Side-chain changes in a nanobody directed at Cupriavidus necator CyaY

A site built mostly from β-strands poses a chemical problem: a binder must cover exposed nonpolar groups while accommodating the polar and charged groups interspersed among them. The site considered here, on the iron-sulfur cluster assembly protein CyaY of Cupriavidus necator, was of this kind. All structures and binding outcomes below were computed predictions, and none was measured experimentally.

Target sequence: MPPLSESEFLALATQELDRIEATVEAAADAADADIEISRTGNVMELEFENGTKIIINSQAPMQELWVAARAGGFHFRRDGERWIDTRNGGELYAALSGYVSEQAGAALTLG

Starting nanobody sequence: QVQLQESGGGLVQPGGSLRLSCAASGFTFGILTDSWVRQAPGEGREWVSDIIWSADLTFYADSVKGRFTIARDNVKNTLYLLMDSLKSDDTAVYYCARSNNLSPYGPEGLEHWGQGTQVTVSS

Predicted complex (target, then binder):
């Protein structure tokens, strides 16, 4: 229904960044891929062996998670317990699987 | 805290080229998204291009792909827009803008704006 409070949004966004980090680590280990993860506040950086990066952060005024990858720039908004791309309706982890696999040069399944 | 100043605009013939500059001063933390946005007379703001500093990613509006190039010089803290094959439809005031967060594909979320520089493509 109406937008979350800023504190509620930040809590959910932080939880999601924590989950993304854990899921990427697990998928990278499973695929024997090198992905360097760093976080500063609400910003997460994934760096791939080929030197490219993916940036993920939360944007509280918009209540969105934003992703910049070689595939493009993407905005995700919470819908129930999922995060959904505001333009194409794709689910966050399905989309991240694609973005991460492209830049890792290996098939990774997140989620 | 950050200040942005555009330069390099002017009058040019169709098919011509220009290089816009955006000098930045001040200090910012976090992800830096630098953008060019333009506004033609009587119209709303139209996003032109983004560069995401930390990821070295660039994005362009369909209307300018292949003709415009966004670039930056980290030493000079300067953003550029190299415009080739200019058309009368490119006539606008061009603004550079910056966000401490990702702001791809639009003026929403851009936090700091320059004063603008006029580009006129005279047919």
């Amino acid at each position: 229904m109406p937008p979350l409070s800023e504190s509620e949004f930040l809590a959910l966004a932080t939880q999601e960044l924590d989950r993304i980090e854990a899921t990427v680590e697990a998928a990278a280990d499973a695929a024997d891929a090198d992905i360097e993860i760093s976080r500063t506040g609400n910003v997460m950086e994934l760096e791939f062996e080929n030197g490219t990066k993916i940036i993920i952060n939360s944007q509280a005024p918009m209540q969105e998670l934003w992703v910049a990858a070689r595939a493009g720039g993407f905005h995700f908004r919470r819908d129930g317990e999922r995060w959904i791309d505001t333009r194409n309706g794709g689910e966050l982890y399905a989309a991240l699987s694609g973005y991460v696999s492209e830049q890792a040069g290996a098939a990774l399944t997140l989620g | 805290q950050v200040q942005l100043q555009e330069s390099g605009g002017g009058l040019v013939q169709p098919g011509g080229s220009l290089r816009l500059s955006c000098a930045a001063s001040g200090f910012t933390f976090g992800i830096l998204t630098d953008s060019w946005v333009r506004q033609a007379p009587g119209e709303g703001r139209e996003w032109v291009s983004d560069i995401i500093w930390s990821a070295d990613l660039t994005f362009y509006a369909d209307s300018v792909k292949g003709r415009f190039t966004i670039a930056r010089d980290n030493v000079k803290n300067t953003l550029y827009l190299l415009m080739d094959s200019l058309k009368s439809d490119d006539t606008a005031v061009y603004y550079c803008a910056r966000s401490n967060n990702l702001s791809p594909y639009g003026p929403e979320g851009l936090e700091h704006w320059g004063q603008g520089t006029q580009v006129t493509v005279s047919s």

Residues were numbered sequentially along each chain, without an antibody numbering scheme. Each candidate was made from the parent sequence, meaning the best design up to that point. The starting nanobody could not be placed on CyaY with confidence.

The candidate G109P+E111D, in the binder's third complementarity-determining region (CDR3), was inferior by the score. Proline restricts a backbone that glycine leaves flexible, and aspartate holds its negative charge on a shorter side chain than glutamate. Neither design had a reliable pose, so contacts could not explain the result.

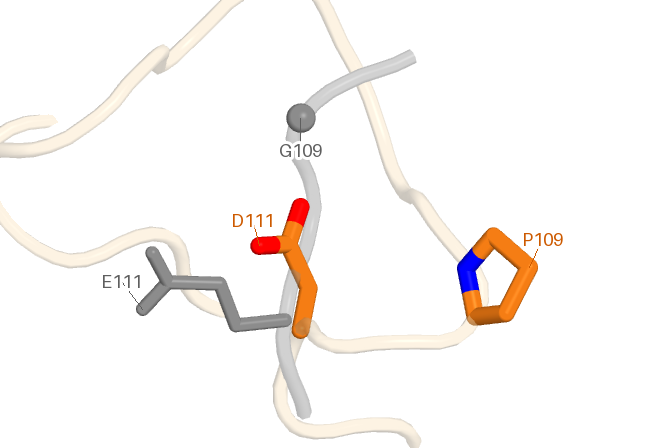
G109P+E111D is shown with the old binder laid onto the new pose, old side chains in gray and new ones in orange, and no target residue (blue in other close-ups) near enough to draw. Only one of the repeated predictions is pictured each time, with dashes for its possible hydrogen bonds; some don't hold up in repeat predictions, and the text doesn't count them.

S54A+Y105K was predicted to impair binding. It removed a hydroxyl from CDR2 and exchanged an aromatic ring in CDR3 for a flexible, positively charged chain. The binder's placement remained uncertain, and the two effects could not be separated.

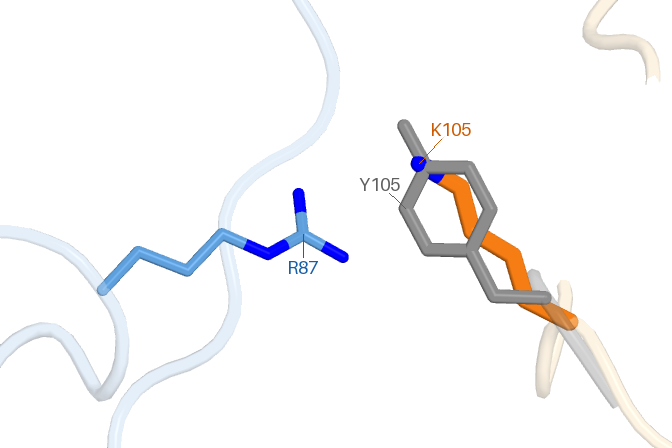
Y105K is shown with target Arg87, the old binder overlaid on the new pose.

With A55Q, the candidate scored below the parent sequence. A longer, polar amide replaced a methyl group in CDR2 without establishing a dependable pose.

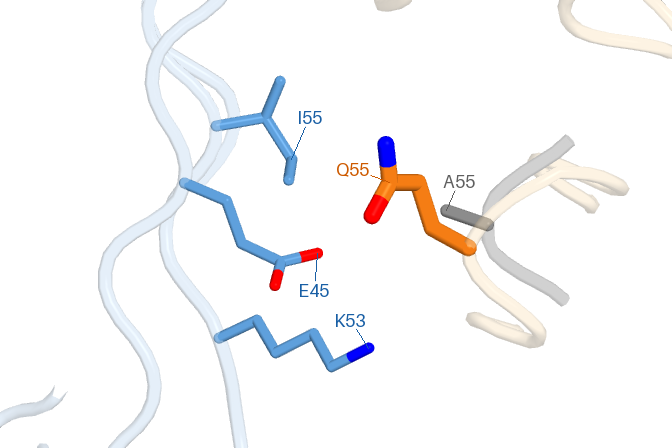
A55Q is overlaid on the new pose beside target Glu45, Lys53 and Ile55.

The pair L57W+Y105K was also inferior by the score. It placed a bulky indole in CDR2 and gave no interpretable interface. Both candidates containing Y105K had fared worse, but each carried a second change, so the lysine could not be singled out.

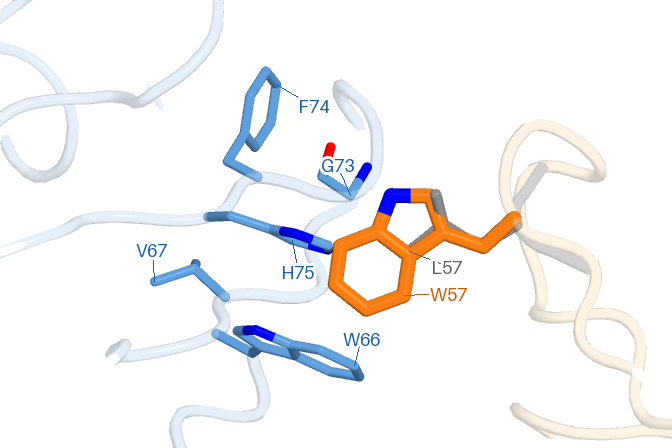
L57W is overlaid on the new pose with target Trp66, Val67, Gly73, Phe74 and His75.

A55Y was predicted to weaken binding. Tyrosine offered a broad ring for packing, yet the nanobody still had no well-defined position on the target.

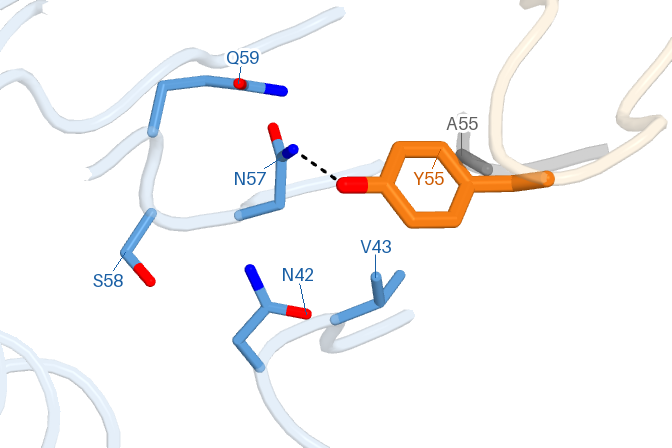
A55Y is overlaid on the new pose near target Asn42, Val43, Asn57, Ser58 and Gln59.

The change L57V ranked below the parent sequence. Valine kept the position hydrophobic while shortening it and moving the branch closer to the backbone. No trustworthy contacts were available to account for the decline.

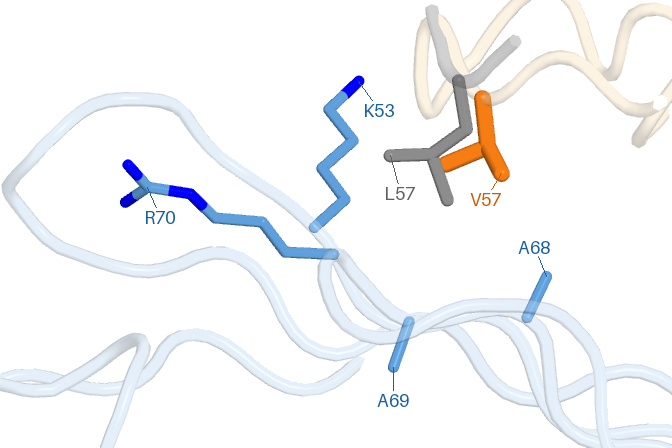
L57V is shown with target Lys53, Ala68, Ala69 and Arg70.

A55D likewise impaired predicted binding, and the pose stayed unresolved. An amide, an aromatic ring and a carboxylate had now each scored below binder Ala55. This suggested a preference for a small residue, although without structural support. The starting design remained the parent sequence.

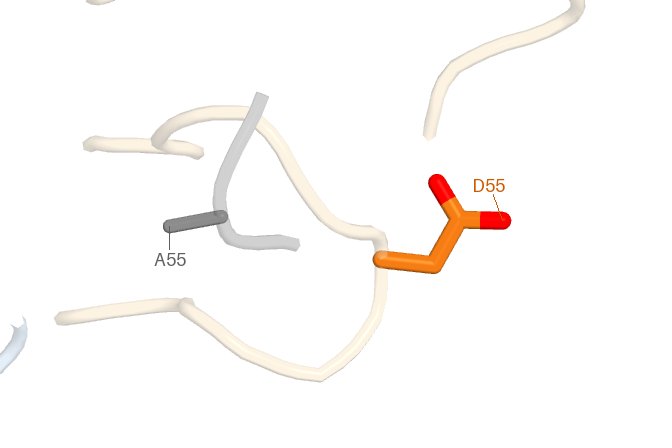
A55D is overlaid on the new pose, with no target residue close enough to draw.

G106Y was predicted to improve binding and was carried forward. The nanobody now adopted a credible pose, in which Tyr106 of CDR3 lay against target Met62 and His75. Glycine has no side chain to offer, whereas an aromatic ring pairs well with both a methionine thioether and a histidine ring. The added packing, perhaps helped by a less flexible loop, probably anchored CDR3.

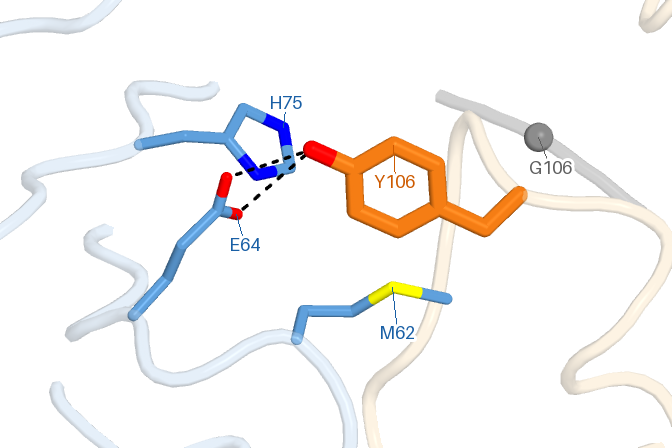
G106Y is overlaid on the new pose with target Met62, Glu64 and His75.

F29S+W53L left the score essentially unchanged and was not retained. Neither binder Phe29 in CDR1 nor Trp53 in CDR2 had touched the target consistently, and their replacements did not either. These large aromatic groups apparently contributed little to the interface.

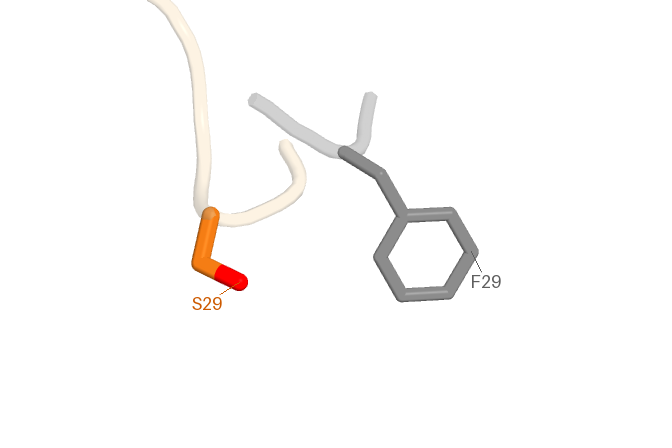
F29S is overlaid on the new pose, with no target residue within drawing range.

The CDR2 change I52M was inferior by the score. Binder Ile52 had only grazed target Ile55 and Ala68, yet with methionine the whole pose became uncertain. Such light contacts did not readily explain the loss, and the stiffer, branched isoleucine may instead have supported the shape of the loop.

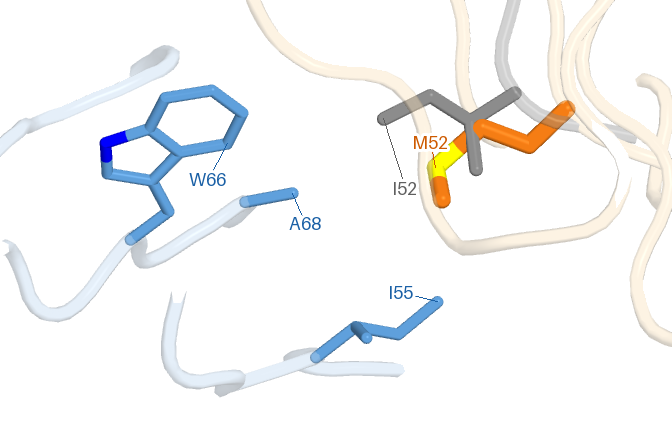
I52M is shown with target Ile55, Trp66 and Ala68.

S103V+P104L, in CDR3, was predicted to improve binding greatly, and this candidate became the parent sequence. Binder Ser103 had made no persistent contact, whereas Val103 rested on target Trp66. Binder Pro104 had packed against Trp66 alone, while Leu104 also reached target Gly73 and His75 and formed a backbone hydrogen bond with His75. Nearby, binder Tyr105 lost its packing with Gly73, and Tyr106 its packing with His75. The gain plausibly came from fuller nonpolar coverage of the indole and from restoring the backbone NH that proline lacks, although this candidate alone could not apportion the credit.

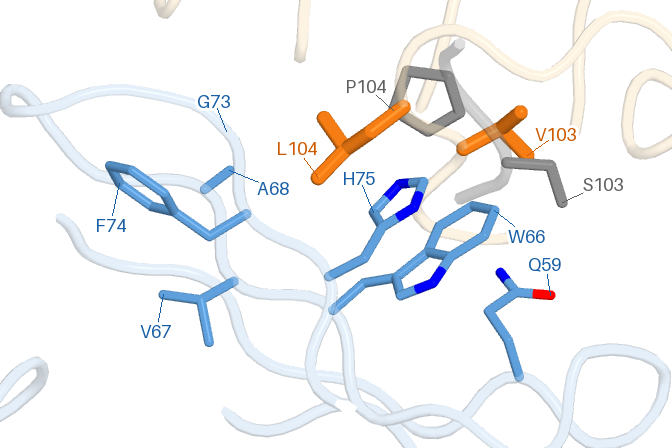
S103V+P104L is shown with target Gln59, Trp66, Val67, Ala68, Gly73, Phe74 and His75.

D34E+N101L was superior by the score, and both changes were kept. Position 34 in CDR1 had no stable target contact with either acid. In CDR3, Asn101 had brushed target Asn42, Asn57 and Gln59, and Leu101 added only a light touch on Val43. The clearer differences arose in CDR2, where binder Ala55 gained packing against target Lys53, and binder Asp56 gained a salt bridge and a backbone hydrogen bond with target Arg70. The pair may have adjusted how the nanobody was seated, but neither change was tested alone.

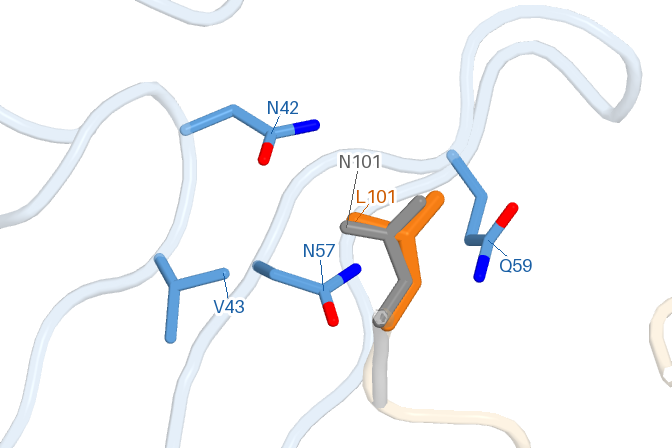
N101L is shown with target Asn42, Val43, Asn57 and Gln59.

For L57F+V103T, predicted binding fell sharply. Binder Phe57 kept the leucine's contacts with target Ala68, Ala69 and Arg70 and added Lys53, while Thr103 scarcely reached Trp66, against which valine had packed. Binder Asp56 lost both its salt bridge and its backbone hydrogen bond to Arg70, and Leu104 lost its packing with Ala68. A new hydrogen bond from binder Ser54 to target Glu45, and packing of binder Leu101 against target Asn57, did not compensate. The larger ring may have displaced CDR2, or the threonine hydroxyl may have suited the indole less well than a methyl group, or both.

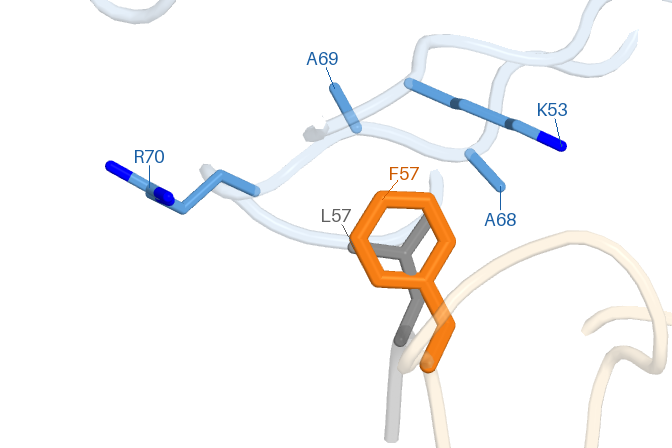
L57F is shown with target Lys53, Ala68, Ala69 and Arg70.

The CDR3 pair L102V+L104N was predicted to impair binding. Binder Leu102 had packed against target Ile55, Asn57, Trp66, Val67 and Ala68, with backbone hydrogen bonds to Asn57 and Gln59. The shorter valine retained only the packing with Ile55 and Ala68 and the bond to Asn57. Binder Asn104 preserved the Gly73 and His75 contacts and formed hydrogen bonds to the backbone of target Val67 and Phe74, but it gave up Trp66 and Ala68. Elsewhere, binder Leu101 settled against Asn57 and Tyr106 against His75. Both changed residues had withdrawn from Trp66, suggesting that the new contacts could not replace the lost hydrophobic coverage.

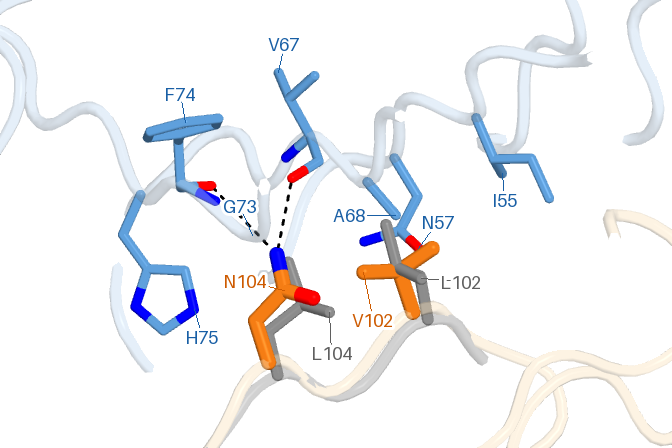
L102V+L104N is shown with target Ile55, Asn57, Val67, Ala68, Gly73, Phe74 and His75.

N100R made no appreciable difference to the score, and the parent sequence stood. Neither asparagine nor arginine at this CDR3 position engaged CyaY consistently, so the added charge found no steady partner there. The backbone hydrogen bond between binder Asp56 and target Arg70 disappeared at no evident cost, while their salt bridge remained.

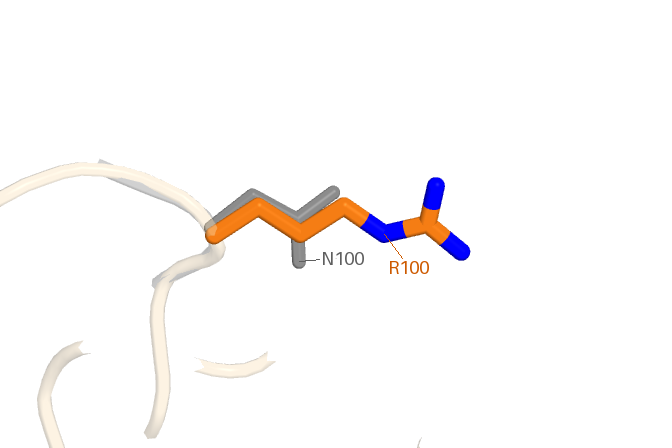
N100R is shown with no target residue near enough to draw.

The reversion L104P was far inferior by the score. Binder Leu104 had covered target Trp66, Ala68, Gly73 and His75 and made a backbone hydrogen bond to His75, whereas with proline the complex could no longer be modelled reliably. This single change isolated the importance of position 104. Proline had been compatible with a pose in an earlier parent sequence, but there too it had lacked that bond and the wider packing. Its short reach, constrained backbone and missing NH were all plausible causes.

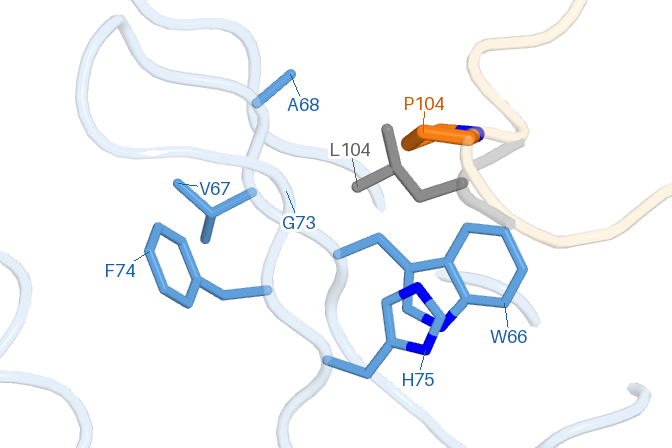
L104P is shown with target Trp66, Val67, Ala68, Gly73, Phe74 and His75.

F59I+V103I scored about level with the parent sequence and was not adopted. Binder Phe59 in CDR2 had lain across target Ala68, Gly72 and Gly73, whereas Ile59 only skimmed Gly73. Binder Ile103 packed against Trp66 as valine had. Binder Leu57 gained contact with Gly72, while Ser54 and Ala55 lost their respective backbone hydrogen bond and packing with target Lys53, and Asp56 lost its backbone bond to Arg70. Either the lost contacts mattered little, or the larger side chain at 103 and the added Leu57 contact offset them.

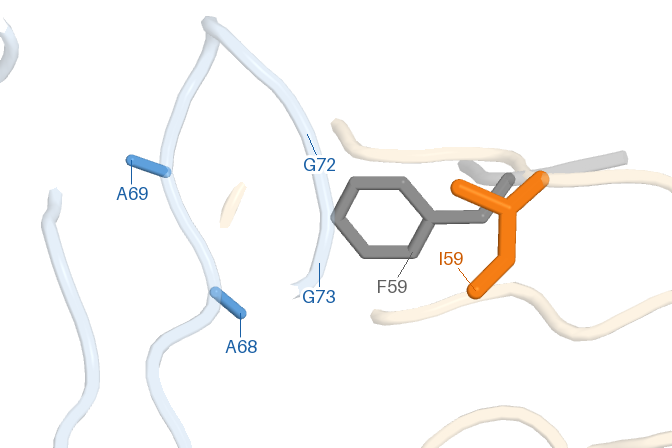
F59I is shown with target Ala68, Ala69, Gly72 and Gly73.

L101I+L104D was predicted to impair binding severely. Binder Ile101 packed against target Gln59 and Trp66, where leucine had made only glancing contacts with the target, and binder Ile31 gained packing with target Ile55. Binder Asp104, however, kept just a faint touch on His75, losing the leucine's packing and backbone hydrogen bond. Binder Leu102 also lost its backbone bond to Gln59 and its packing with Val67. A carboxylate is costly to strip of water against a largely nonpolar patch, which made L104D the likelier cause, although its effect was not isolated.

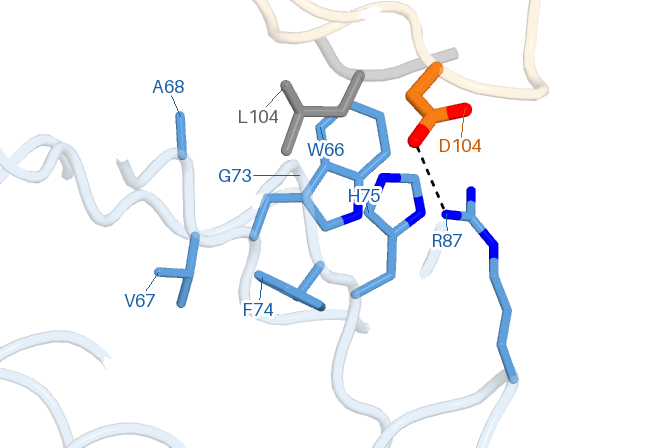
L104D is shown with target Trp66, Val67, Ala68, Gly73, Phe74, His75 and Arg87.

The best design overall carried D34E+N101L+S103V+P104L+G106Y. It was far superior to the starting nanobody by the score, and its interface was predicted with moderate confidence.

Final sequence: QVQLQESGGGLVQPGGSLRLSCAASGFTFGILTESWVRQAPGEGREWVSDIIWSADLTFYADSVKGRFTIARDNVKNTLYLLMDSLKSDDTAVYYCARSNLLVLYYPEGLEHWGQGTQVTVSS

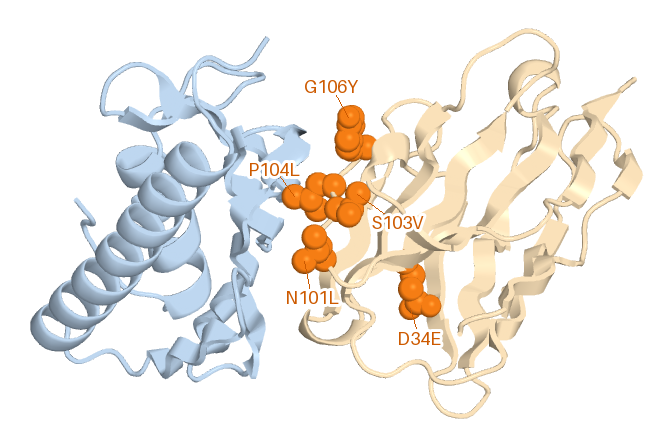
The final complex is shown with the target in pale blue, the binder in pale orange and the side chains that differ from the start as orange spheres.

The predictions favored a hydrophobic CDR3 segment gathered around target Trp66 and secured by backbone hydrogen bonds. Binder Leu102 spanned the surface formed by target Ile55, Trp66 and Ala68 while bonding to Asn57 and Gln59, and binder Leu104 linked Trp66 with Gly73 and His75. Both positions appeared to call for the reach and nonpolar character of leucine, with the firmer evidence at 104. Position 103 accommodated valine or isoleucine. Tyrosine was favored over glycine at 106, where it finally lay against target Met62 and Trp66, while binder Tyr105 met target His75 and Arg87.

CDR2 supplied a second patch, with binder Ser54 and Ala55 at target Lys53, the acidic Asp56 paired with target Arg70, and Leu57 and Phe59 lying over the target's small alanine and glycine residues. The predictions favored keeping binder Ile52 and, more tentatively, a small residue at 55 and leucine at 57. They disfavored proline at 104 and, on the evidence of paired changes, a polar or acidic residue at 104, a shorter side chain at 102 and a hydroxyl at 103. Overall, they favored preserving nonpolar coverage of target Trp66 over trading it for additional hydrogen bonds.